Binder Design Notes: A Two-Helix Minibinder against dTMP Kinase

The target is dTMP kinase from Methanocella, an enzyme that phosphorylates dTMP to dTDP; the chain shown may be one domain of it. The binder is a minibinder of 71 residues.

Target sequence: MRFIVIDGLDGSGKDTQARLLKEYLAKSGNHIVIRAHPAQDNCLGRISKKALMSHGQLMRMVATLFYGFDVIRSILLYCKGDNTVIFVRYIMASAYLPRPIIKPVYAIVSRVLPTSDEMFFLDVAPEEALRRVKARGEAEEMFETLPHMEKVRGRALLITKGWKVIDGNGPPEQVFQRILDGLQR
Starting binder sequence: PSKRKRRYQFLARITIAGLKAVKEVTEALLKYIDENGDPSSEEIRRALEELLANTKISLVDFEEIQRDINA

Folding the sequences together gives this model.
Amino acid sequence: MRFIVIDGLDGSGKDTQARLLKEYLAKSGNHIVIRAHPAQDNCLGRISKKALMSHGQLMRMVATLFYGFDVIRSILLYCKGDNTVIFVRYIMASAYLPRPIIKPVYAIVSRVLPTSDEMFFLDVAPEEALRRVKARGEAEEMFETLPHMEKVRGRALLITKGWKVIDGNGPPEQVFQRILDGLQR
Amino acid sequence: PSKRKRRYQFLARITIAGLKAVKEVTEALLKYIDENGDPSSEEIRRALEELLANTKISLVDFEEIQRDINA
């Protein structure tokens, strides 16, 4: 079983890089599974996403809780046998928590849930990430602001121990090459 | 059991416990609304009913996952 994680802020290119990695690894004949969280193929992931679209602190708590359940479901169903599994969004989601509890929660989560030597954090300048979101014509641009992205990025960088921090700026092919270089280590 | 199997058994146990707690709390909130609510509670009531239904489905799914791990 091979466990690969690609994480980063919105607009960091996580989904693009996961697709490229799956295409690359599939050439060797291995069975490749991508799990992007919150996953939309089950009730837990769907509840998490729907709650995330809602306002209020209570709905944020529901979204976070069911995100965790969805992630655990993916581990139990797919992180077994001879599978190669690529997670998109994993425990780096801890960076969205209130700042005082980020490190304690991350410490617990990273101990309880599986980790690997192939966990990648795509670090993209907040301005560039916002530009990528706008260039894709996403209707939810008002939910993404530069100050918010700067804040979450700073929080994410507090918990990158054990992660391969990848410069996610530039063309997708260049970013992909940086990921490939980390796989061979 | 292997180290991985013990970890997965633990993860299944805590998730099932968490889903049961969500179910119980949601049922209690719906009972409170049924006994004390007014028309302004309808949006919240609908959201809780959806959460309860999906939580019940998720419990069945996770209990199957747990049985598979224990087999």

The site was mostly helical and mostly greasy. On the target, Cys43, Leu44, Ile47 and Lys50 lined one stretch, Leu58, Met59, Val62, Leu65, Phe66 and Phe69 a second, and Ile72, Arg73, Ile75, Leu76 and Leu77 a third, with Cys79, Leu113 and Pro114 in nearby loops. The binder met this surface with two helices. From helix 1, Leu11, Thr15, Leu19 and Val22 reached the target's Leu76, Phe69 and Phe66, while Arg7, Tyr8 and Phe10 covered the end near Cys79, Val112 and Pro114. From helix 2, Leu51, Asn54, Ile57, Ser58, Phe62, Ile65 and Ile69 ran from Ile47 to Leu77, and Glu50 formed a salt bridge with target Lys50.

Every structure here was computed, and the effect of each mutation was read from how a structure prediction model scored the interface; nothing was measured. Each variant was built on the current lead, meaning the best design so far, and compared with it.

Variant 1. Y8D/A47Q/N54G changed one residue on helix 1 and two on helix 2. Tyr8 lay against target Ile75 and Leu76, and its side chain hydrogen-bonded to the backbone of Cys79. Ala47 had no steady target contact, and Asn54 sat against Cys43 and Ile47. It seemed that Y8D/A47Q/N54G, when placed in the starting design, was favorable to predicted binding, and all three mutations were carried forward. Asp8 kept only Leu76, Gly54 just grazed its old neighbors, and Gln47 now covered target Met59. Elsewhere, binder Arg4 hydrogen-bonded to the backbone of Cys79 and Leu51 reached Val62. Contacts were both lost and gained, so they do not show which mutation helped.

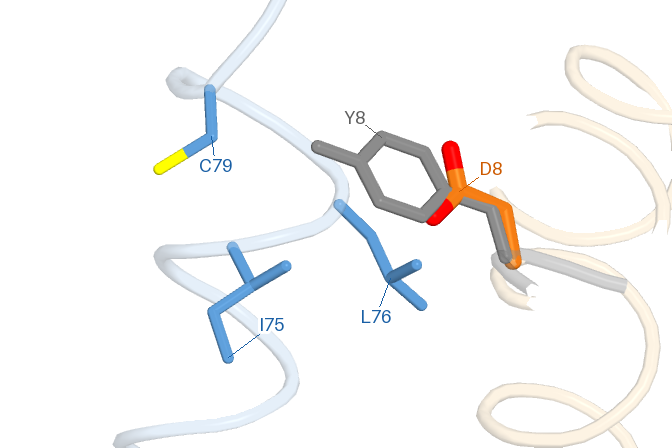
Close-up of Y8D, old side chain gray and new one orange, with target residues Ile75, Leu76 and Cys79 in blue. Here and below, any dashes link polar atoms that lie close in one sampled model; a bond that most other predictions lack is treated as absent in the text.

Variant 2. V22H/I65L touched both helices. Val22 rested on target Phe66, and Ile65 on Leu76 and Leu77. For V22H/I65L, the model expected binding to fall by a large margin, so the lead stood. His22 still met Phe66 and Leu65 still met both leucines, but binder Leu11 lost its hold on Leu76. One likely factor is that histidine is more polar than valine and suits a greasy neighbor less well.

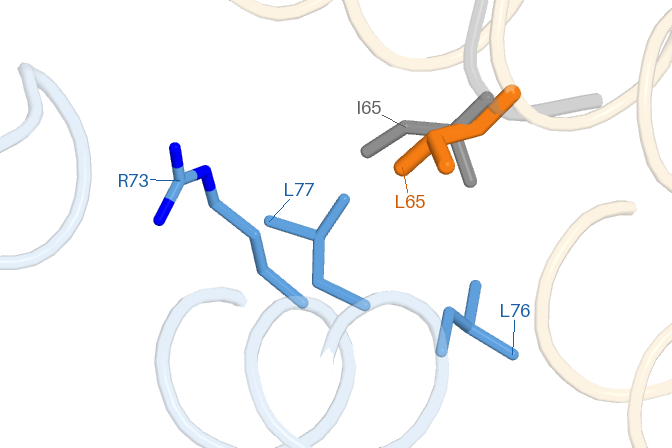
Close-up of I65L, with target residues Arg73, Leu76 and Leu77.

Variant 3. R7K/I69A altered the start of helix 1 and the far end of helix 2. Arg7 lay against target Pro114, and Ile69 against Leu76. What R7K/I69A did to predicted binding was weaken it greatly, and neither mutation was kept. The binder's modelled position shifted, Lys7 and Ala69 were left without steady target contacts, and Leu11 again lost Leu76. Alanine is probably too small to replace isoleucine's greasy surface, though the lysine may have mattered as much.

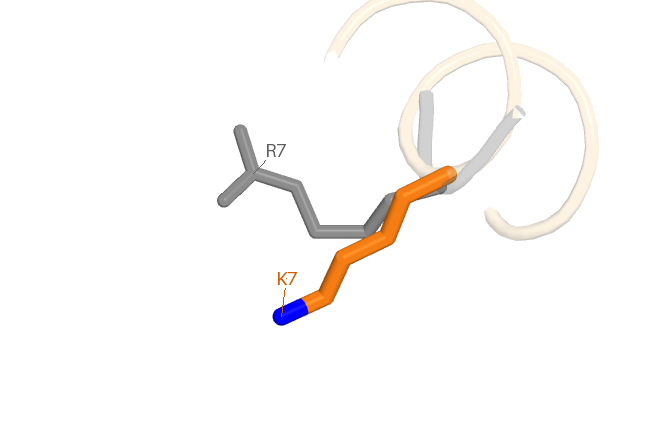
Close-up of R7K, the old binder laid onto the new pose, with no target residue close enough to be drawn.

Variant 4. L19Y/I69A returned to Ile69, which covered target Leu76, and paired it with Leu19, which sat between Phe66 and Phe69. It seemed that L19Y/I69A, when placed in the current lead, was strongly unfavorable to predicted binding, and the lead was unchanged. The model could not place this variant with any confidence, so the new side chains have no contacts to discuss. Tyrosine's added bulk and polar hydroxyl may have suited the greasy spot badly.

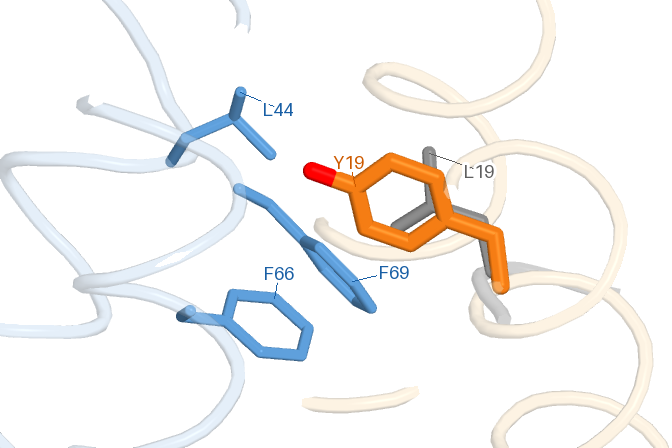
Close-up of L19Y, with target residues Leu44, Phe66 and Phe69.

Variant 5. L19F/G54R put a different aromatic at position 19, where Leu19 touched Phe66 and Phe69, and a long charged residue at position 54, where Gly54 only skimmed target Cys43 and Ile47. For L19F/G54R, the model expected binding to fall far, and the lead stayed in place. Phe19 kept both phenylalanines and added Leu44, while Arg54 settled on Cys43 and Ile47. Yet binder Ile57 lost Cys43 and Phe62 lost Ile72. Arg54 also came close to target Arg46, and repulsion between the like charges is a plausible part of the cost.

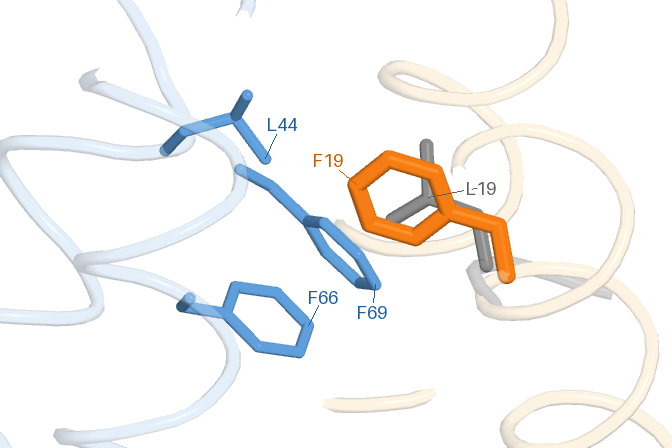
Close-up of L19F, with target residues Leu44, Phe66 and Phe69.

Variant 6. Q47K/E50M changed two neighbors on helix 2. Gln47 covered target Met59, and Glu50 held its salt bridge with Lys50. What Q47K/E50M did to predicted binding was leave it about as it was, so the lead was not replaced. Lys47 made only slight contact with Ser54, and Met50, having no charge, lost the salt bridge and merely brushed Lys50. Leu51 also let go of Val62. Why these losses cost so little is not clear from the contacts; the salt bridge may contribute only modestly.

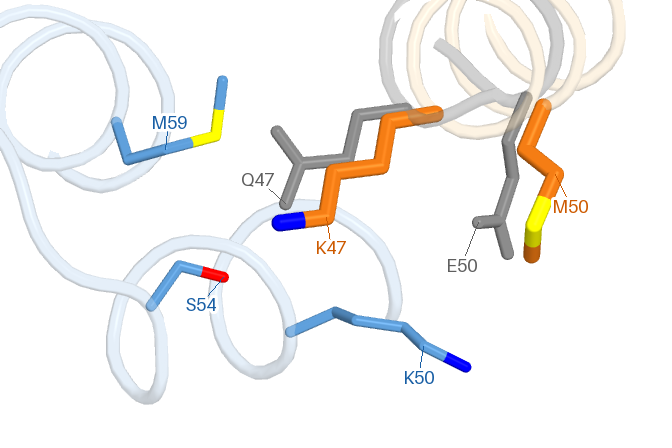
Close-up of Q47K and E50M, with target residues Lys50, Ser54 and Met59.

Variant 7. E50D/S58L shortened the acid facing target Lys50 and replaced Ser58, a small polar residue against Leu44, with a larger greasy one. It seemed that E50D/S58L, when placed in the current lead, was unfavorable to predicted binding, and it was set aside. Asp50 kept the salt bridge, and Leu58 reached Cys43, Leu44 and Phe66. In the same model, Ile57 lost Cys43 and Phe62 lost Ile72. The bulkier leucine may have crowded its neighbors, gaining contacts of its own at their expense.

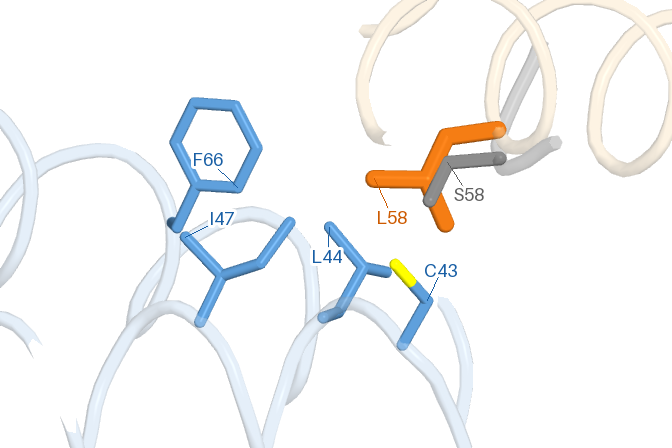
Close-up of S58L, with target residues Cys43, Leu44, Ile47 and Phe66.

Variant 8. K31R/F62M paired a residue at the end of helix 1, Lys31, which had no steady target contact, with Phe62 in the middle of helix 2, which touched Leu44, Ile72, Arg73 and Leu76. For K31R/F62M, the model expected binding to rise, and both mutations joined the lead. Arg31 still made no steady contact. Met62 kept Leu44 and Arg73 but gave up Ile72 and Leu76, while binder Leu19 gained Leu44 and Ile65 gained Arg73. Methionine is slimmer and more flexible than phenylalanine, which may have let these neighbors fit closer, though the pair was not tested apart.

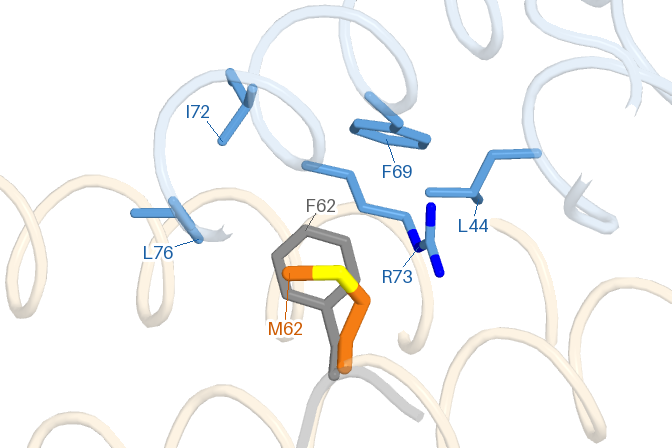
Close-up of F62M, with target residues Leu44, Phe69, Ile72, Arg73 and Leu76.

Variant 9. F10M/L48M/I65F changed three hydrophobic residues. Phe10 lay on target Val112, Leu48 grazed Leu58, and Ile65 spanned Arg73, Leu76 and Leu77. What F10M/L48M/I65F did to predicted binding was weaken it, so the lead held. Met10 and Met48 made only light contact, and Phe65 kept Leu77 alone. Leu11 gained Ile72, but Gln47 lost Met59, Met62 lost Leu44, and the salt bridge between binder Asp61 and target Arg73 disappeared. The larger, flat phenylalanine perhaps fitted less well than isoleucine.

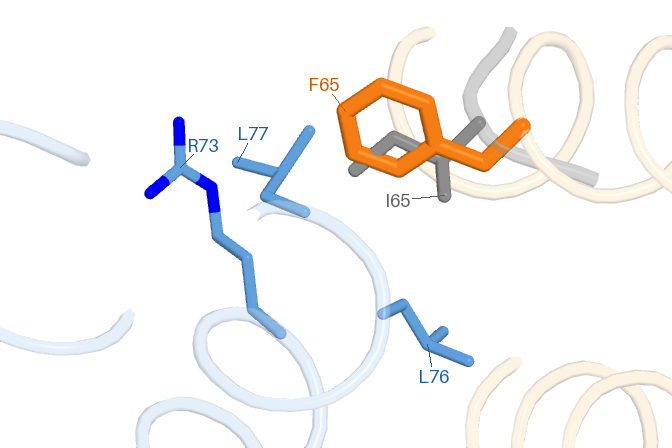
Close-up of I65F, with target residues Arg73, Leu76 and Leu77.

Variant 10. R4T/R7I removed two positive charges from the start of helix 1. Arg4 lightly touched target Cys79 and Lys80, and Arg7 rested on Pro114. It seemed that R4T/R7I, when placed in the current lead, was strongly unfavorable to predicted binding, and the arginines remained. No trustworthy placement came out of the model, so the new contacts are unknown. Both replacements are shorter than arginine and uncharged, which may have cost the binder its grip at this end.

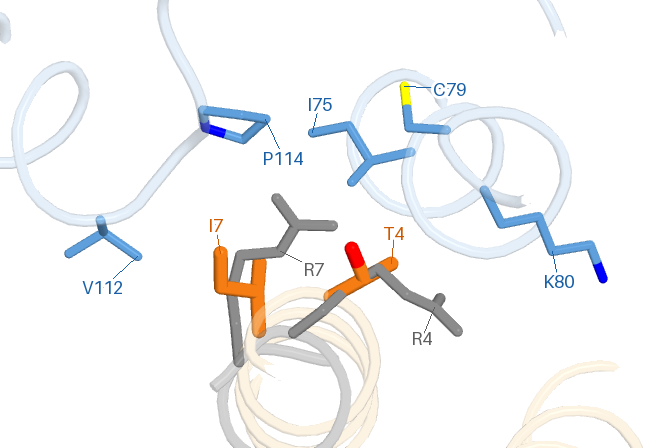
Close-up of R7I and R4T, the variant laid onto the earlier design's pose, with target residues Ile75, Cys79, Lys80, Val112 and Pro114.

Variant 11. R4W/V22I/Q47L made three positions greasier or larger. Arg4 skimmed Cys79 and Lys80, Val22 sat on Phe66, and Gln47 covered Met59. For R4W/V22I/Q47L, the model expected binding to fall, and none of the three was adopted. Ile22 reached Phe69 as well as Phe66, but Trp4 and Leu47 had no steady target contact. The gain at position 22 evidently did not offset the rest, and the two lost contacts are the likelier source of the drop.

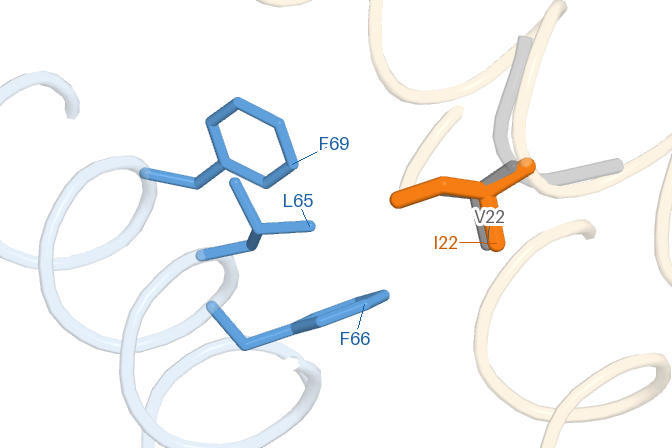
Close-up of V22I, with target residues Leu65, Phe66 and Phe69.

Variant 12. A12L/Q47H/D61N enlarged Ala12, which grazed target Leu76, replaced Gln47, which covered Met59, and neutralized Asp61, which formed a salt bridge with Arg73. What A12L/Q47H/D61N did to predicted binding was weaken it, leaving the lead as before. Leu12 settled on Leu76, but His47 and Asn61 had no steady contact. Met62 lost Leu44 and Arg73, and Ile65 lost Arg73. Asparagine has no charge with which to pair with Arg73, a probable part of the loss.

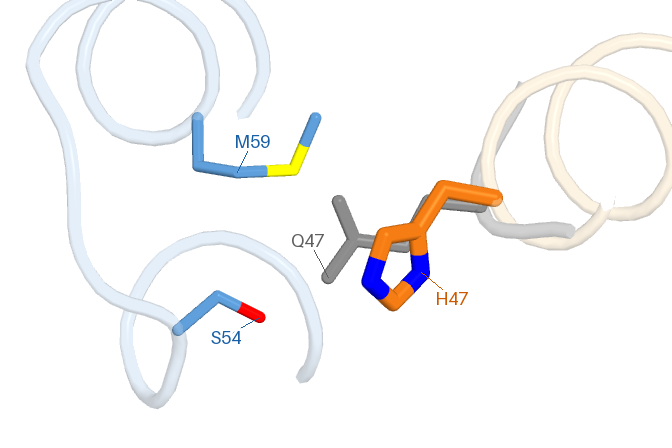
Close-up of Q47H, with target residues Ser54 and Met59.

Variant 13. D8W/E50Q/M62W introduced two tryptophans and removed a charge. Asp8 touched Leu76, Glu50 bridged to Lys50, and Met62 lay on Leu44 and Arg73. It seemed that D8W/E50Q/M62W, when placed in the current lead, was strongly unfavorable to predicted binding, and the lead went on unaltered. Yet contacts multiplied. Trp8 met Ile75, Leu76 and Pro114 and hydrogen-bonded to the backbone of Cys79; Trp62 covered Leu44, Ile72, Arg73 and Leu76; Gln50 hydrogen-bonded to Lys50; and Arg7 hydrogen-bonded to the backbone of Arg111, Val112 and Leu113. Only the bridge from Asp61 to Arg73 was lost. The contacts do not explain so large a drop.

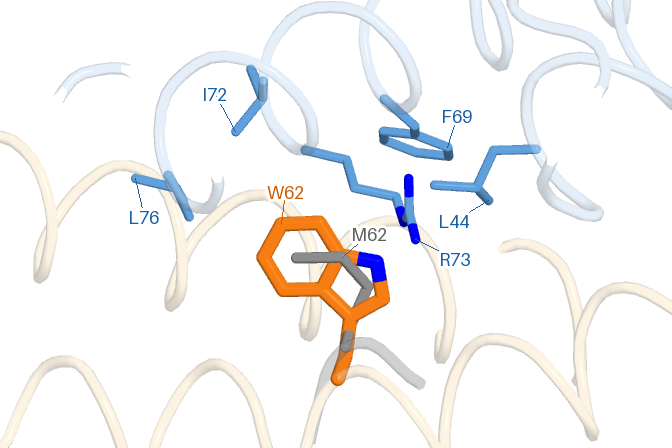
Close-up of M62W, with target residues Leu44, Phe69, Ile72, Arg73 and Leu76.

Variant 14. L11Y/L19Y/M62H replaced three hydrophobic residues with more polar ones. Leu11 touched target Leu113, Leu19 sat among Leu44, Phe66 and Phe69, and Met62 lay on Leu44 and Arg73. For L11Y/L19Y/M62H, the model expected binding to fall steeply, and all three residues stayed as they were. The predicted placement was too uncertain to read contacts from. Adding polar groups at three greasy positions is a reasonable suspect, but the variant cannot say which one mattered most.

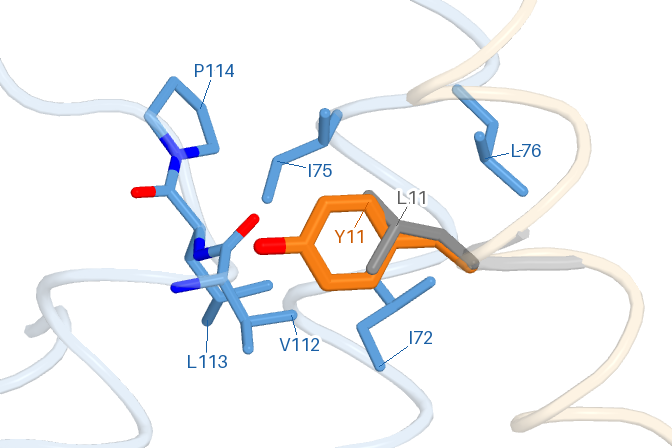
Close-up of L11Y, the variant laid onto the earlier design's pose, with target residues Ile72, Ile75, Leu76, Val112, Leu113 and Pro114.

Variant 15. E50D/I65A again shortened the acid opposite Lys50 and cut back Ile65, which touched Arg73, Leu76 and Leu77. What E50D/I65A did to predicted binding was weaken it, and the lead was retained. Asp50 kept its salt bridge, whereas Ala65 only grazed Leu77. The small alanine left most of isoleucine's greasy contact unfilled, the more visible of the two changes.

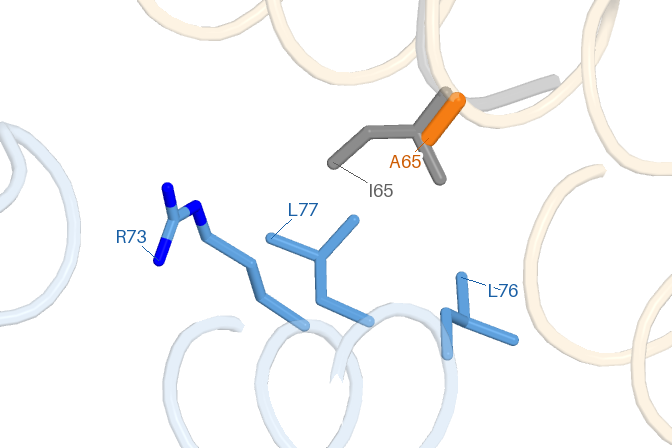
Close-up of I65A, with target residues Arg73, Leu76 and Leu77.

Variant 16. V22T/I65F combined a polar replacement for Val22, which sat on target Phe66, with phenylalanine for Ile65, which spanned Arg73, Leu76 and Leu77. It seemed that V22T/I65F, when placed in the current lead, was strongly unfavorable to predicted binding, so the lead kept both original residues. Thr22 still met Phe66, but Phe65 held only Leu77. Met62 lost Leu44 and Arg73, and the salt bridge from Asp61 to Arg73 was gone. Phenylalanine's bulk may have disturbed this stretch of helix 2.

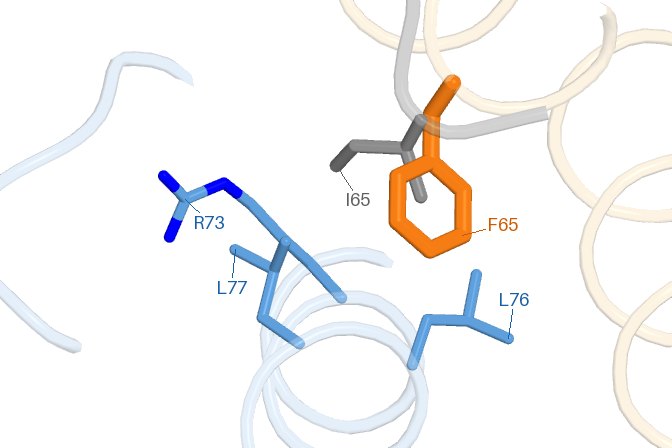
Close-up of I65F, with target residues Arg73, Leu76 and Leu77.

Variant 17. L11M/A12I/V22I reshaped the greasy face of helix 1. Leu11 touched Leu113, Ala12 grazed Leu76, and Val22 lay on Phe66. For L11M/A12I/V22I, the model expected binding to fall, and the lead was not changed. Met11 reached Ile72, Ile75 and Leu113, Ile12 settled on Leu76, and Ile22 touched both Phe66 and Phe69. The only contact lost was that of Gln47 with Met59. The added bulk may have strained the fit, but the contacts alone do not account for the decline.

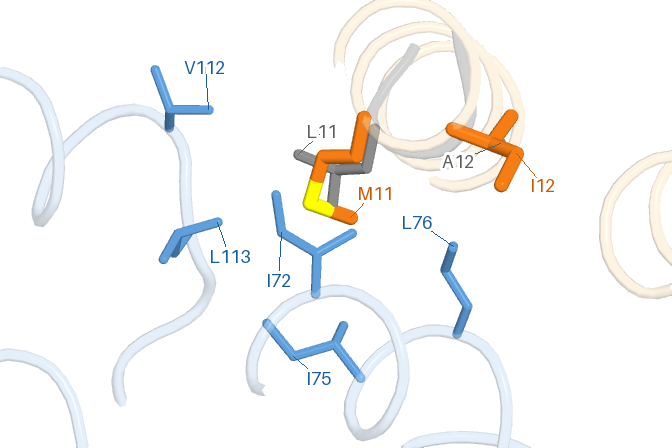
Close-up of L11M and A12I, with target residues Ile72, Ile75, Leu76, Val112 and Leu113.

Variant 18. R7V/L19R/E50L exchanged charged and greasy residues. Arg7 lay on Pro114, Leu19 among Leu44, Phe66 and Phe69, and Glu50 bridged to Lys50. What R7V/L19R/E50L did to predicted binding was weaken it greatly, and the lead survived intact. The model offered no reliable placement. A charged arginine among greasy target side chains is a likely problem, though the other two mutations may have contributed.

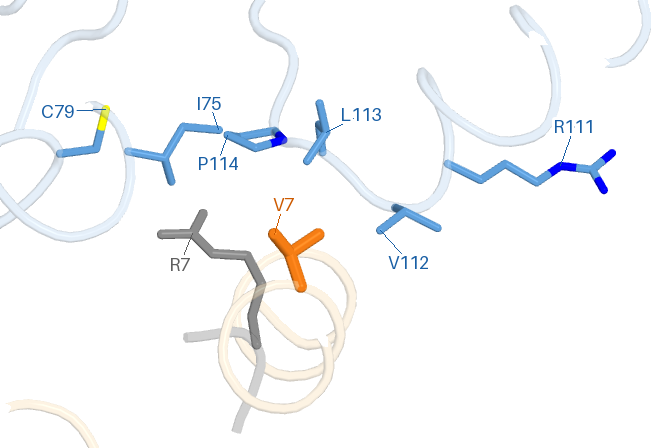
Close-up of R7V, the variant laid onto the earlier design's pose, with target residues Ile75, Cys79, Arg111, Val112, Leu113 and Pro114.

The best design overall was therefore the lead left by variant 8, which is the starting design plus Y8D/A47Q/N54G and K31R/F62M. It was predicted to bind better than the start, with a confidently modelled interface.

Final binder sequence: PSKRKRRDQFLARITIAGLKAVKEVTEALLRYIDENGDPSSEEIRRQLEELLAGTKISLVDMEEIQRDINA

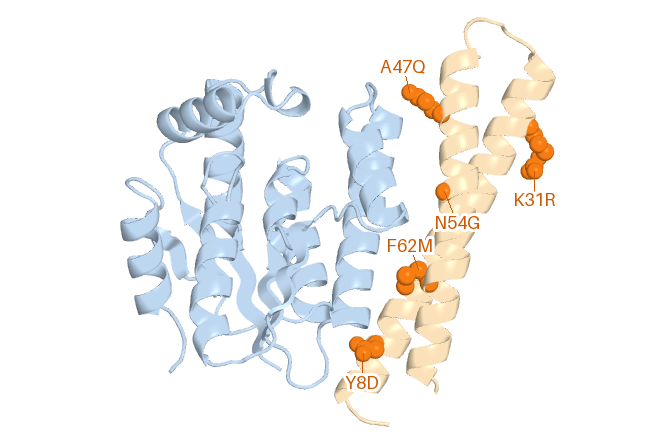
The whole final complex, target pale blue and binder pale orange, with the side chains that differ from the start as orange spheres.

What this target wants from a binder, as far as the predictions go, is a well-fitted greasy face with a few polar residues around it. On helix 1, they favor leucine at position 19, against Leu44, Phe66 and Phe69: tyrosine, phenylalanine and arginine all came with large predicted losses, though always alongside other mutations. Arginine is favored at position 7, beside Pro114, since lysine, isoleucine and valine each appeared in much weaker variants. Valine at 22 is the safe choice over Phe66, and Leu11 and Ala12 are best left alone, because larger or more polar replacements there never accompanied a gain.

On helix 2, isoleucine is favored at 65, against Arg73, Leu76 and Leu77, as leucine, phenylalanine and alanine all came with losses. Isoleucine at 69 covers Leu76, and alanine there appeared only in much weaker variants. Position 62 seems to suit a flexible, greasy methionine better than phenylalanine, while tryptophan and histidine fared badly in company. Small residues look sensible at 54 and 58, and arginine at 54 risks repulsion from target Arg46.

The charged positions call for more caution. Asp61 can pair with Arg73 and is worth keeping. Glu50 pairs with Lys50, but binding was predicted to hold when methionine replaced it together with Q47K, so that bridge may not be essential. Gln47 is a reasonable partner for Met59, and aspartate at position 8 was part of a predicted gain, although neither was tested alone. Above all, the predictions warn against adding bulk just to collect contacts: several variants touched more of the target and were still expected to bind less well.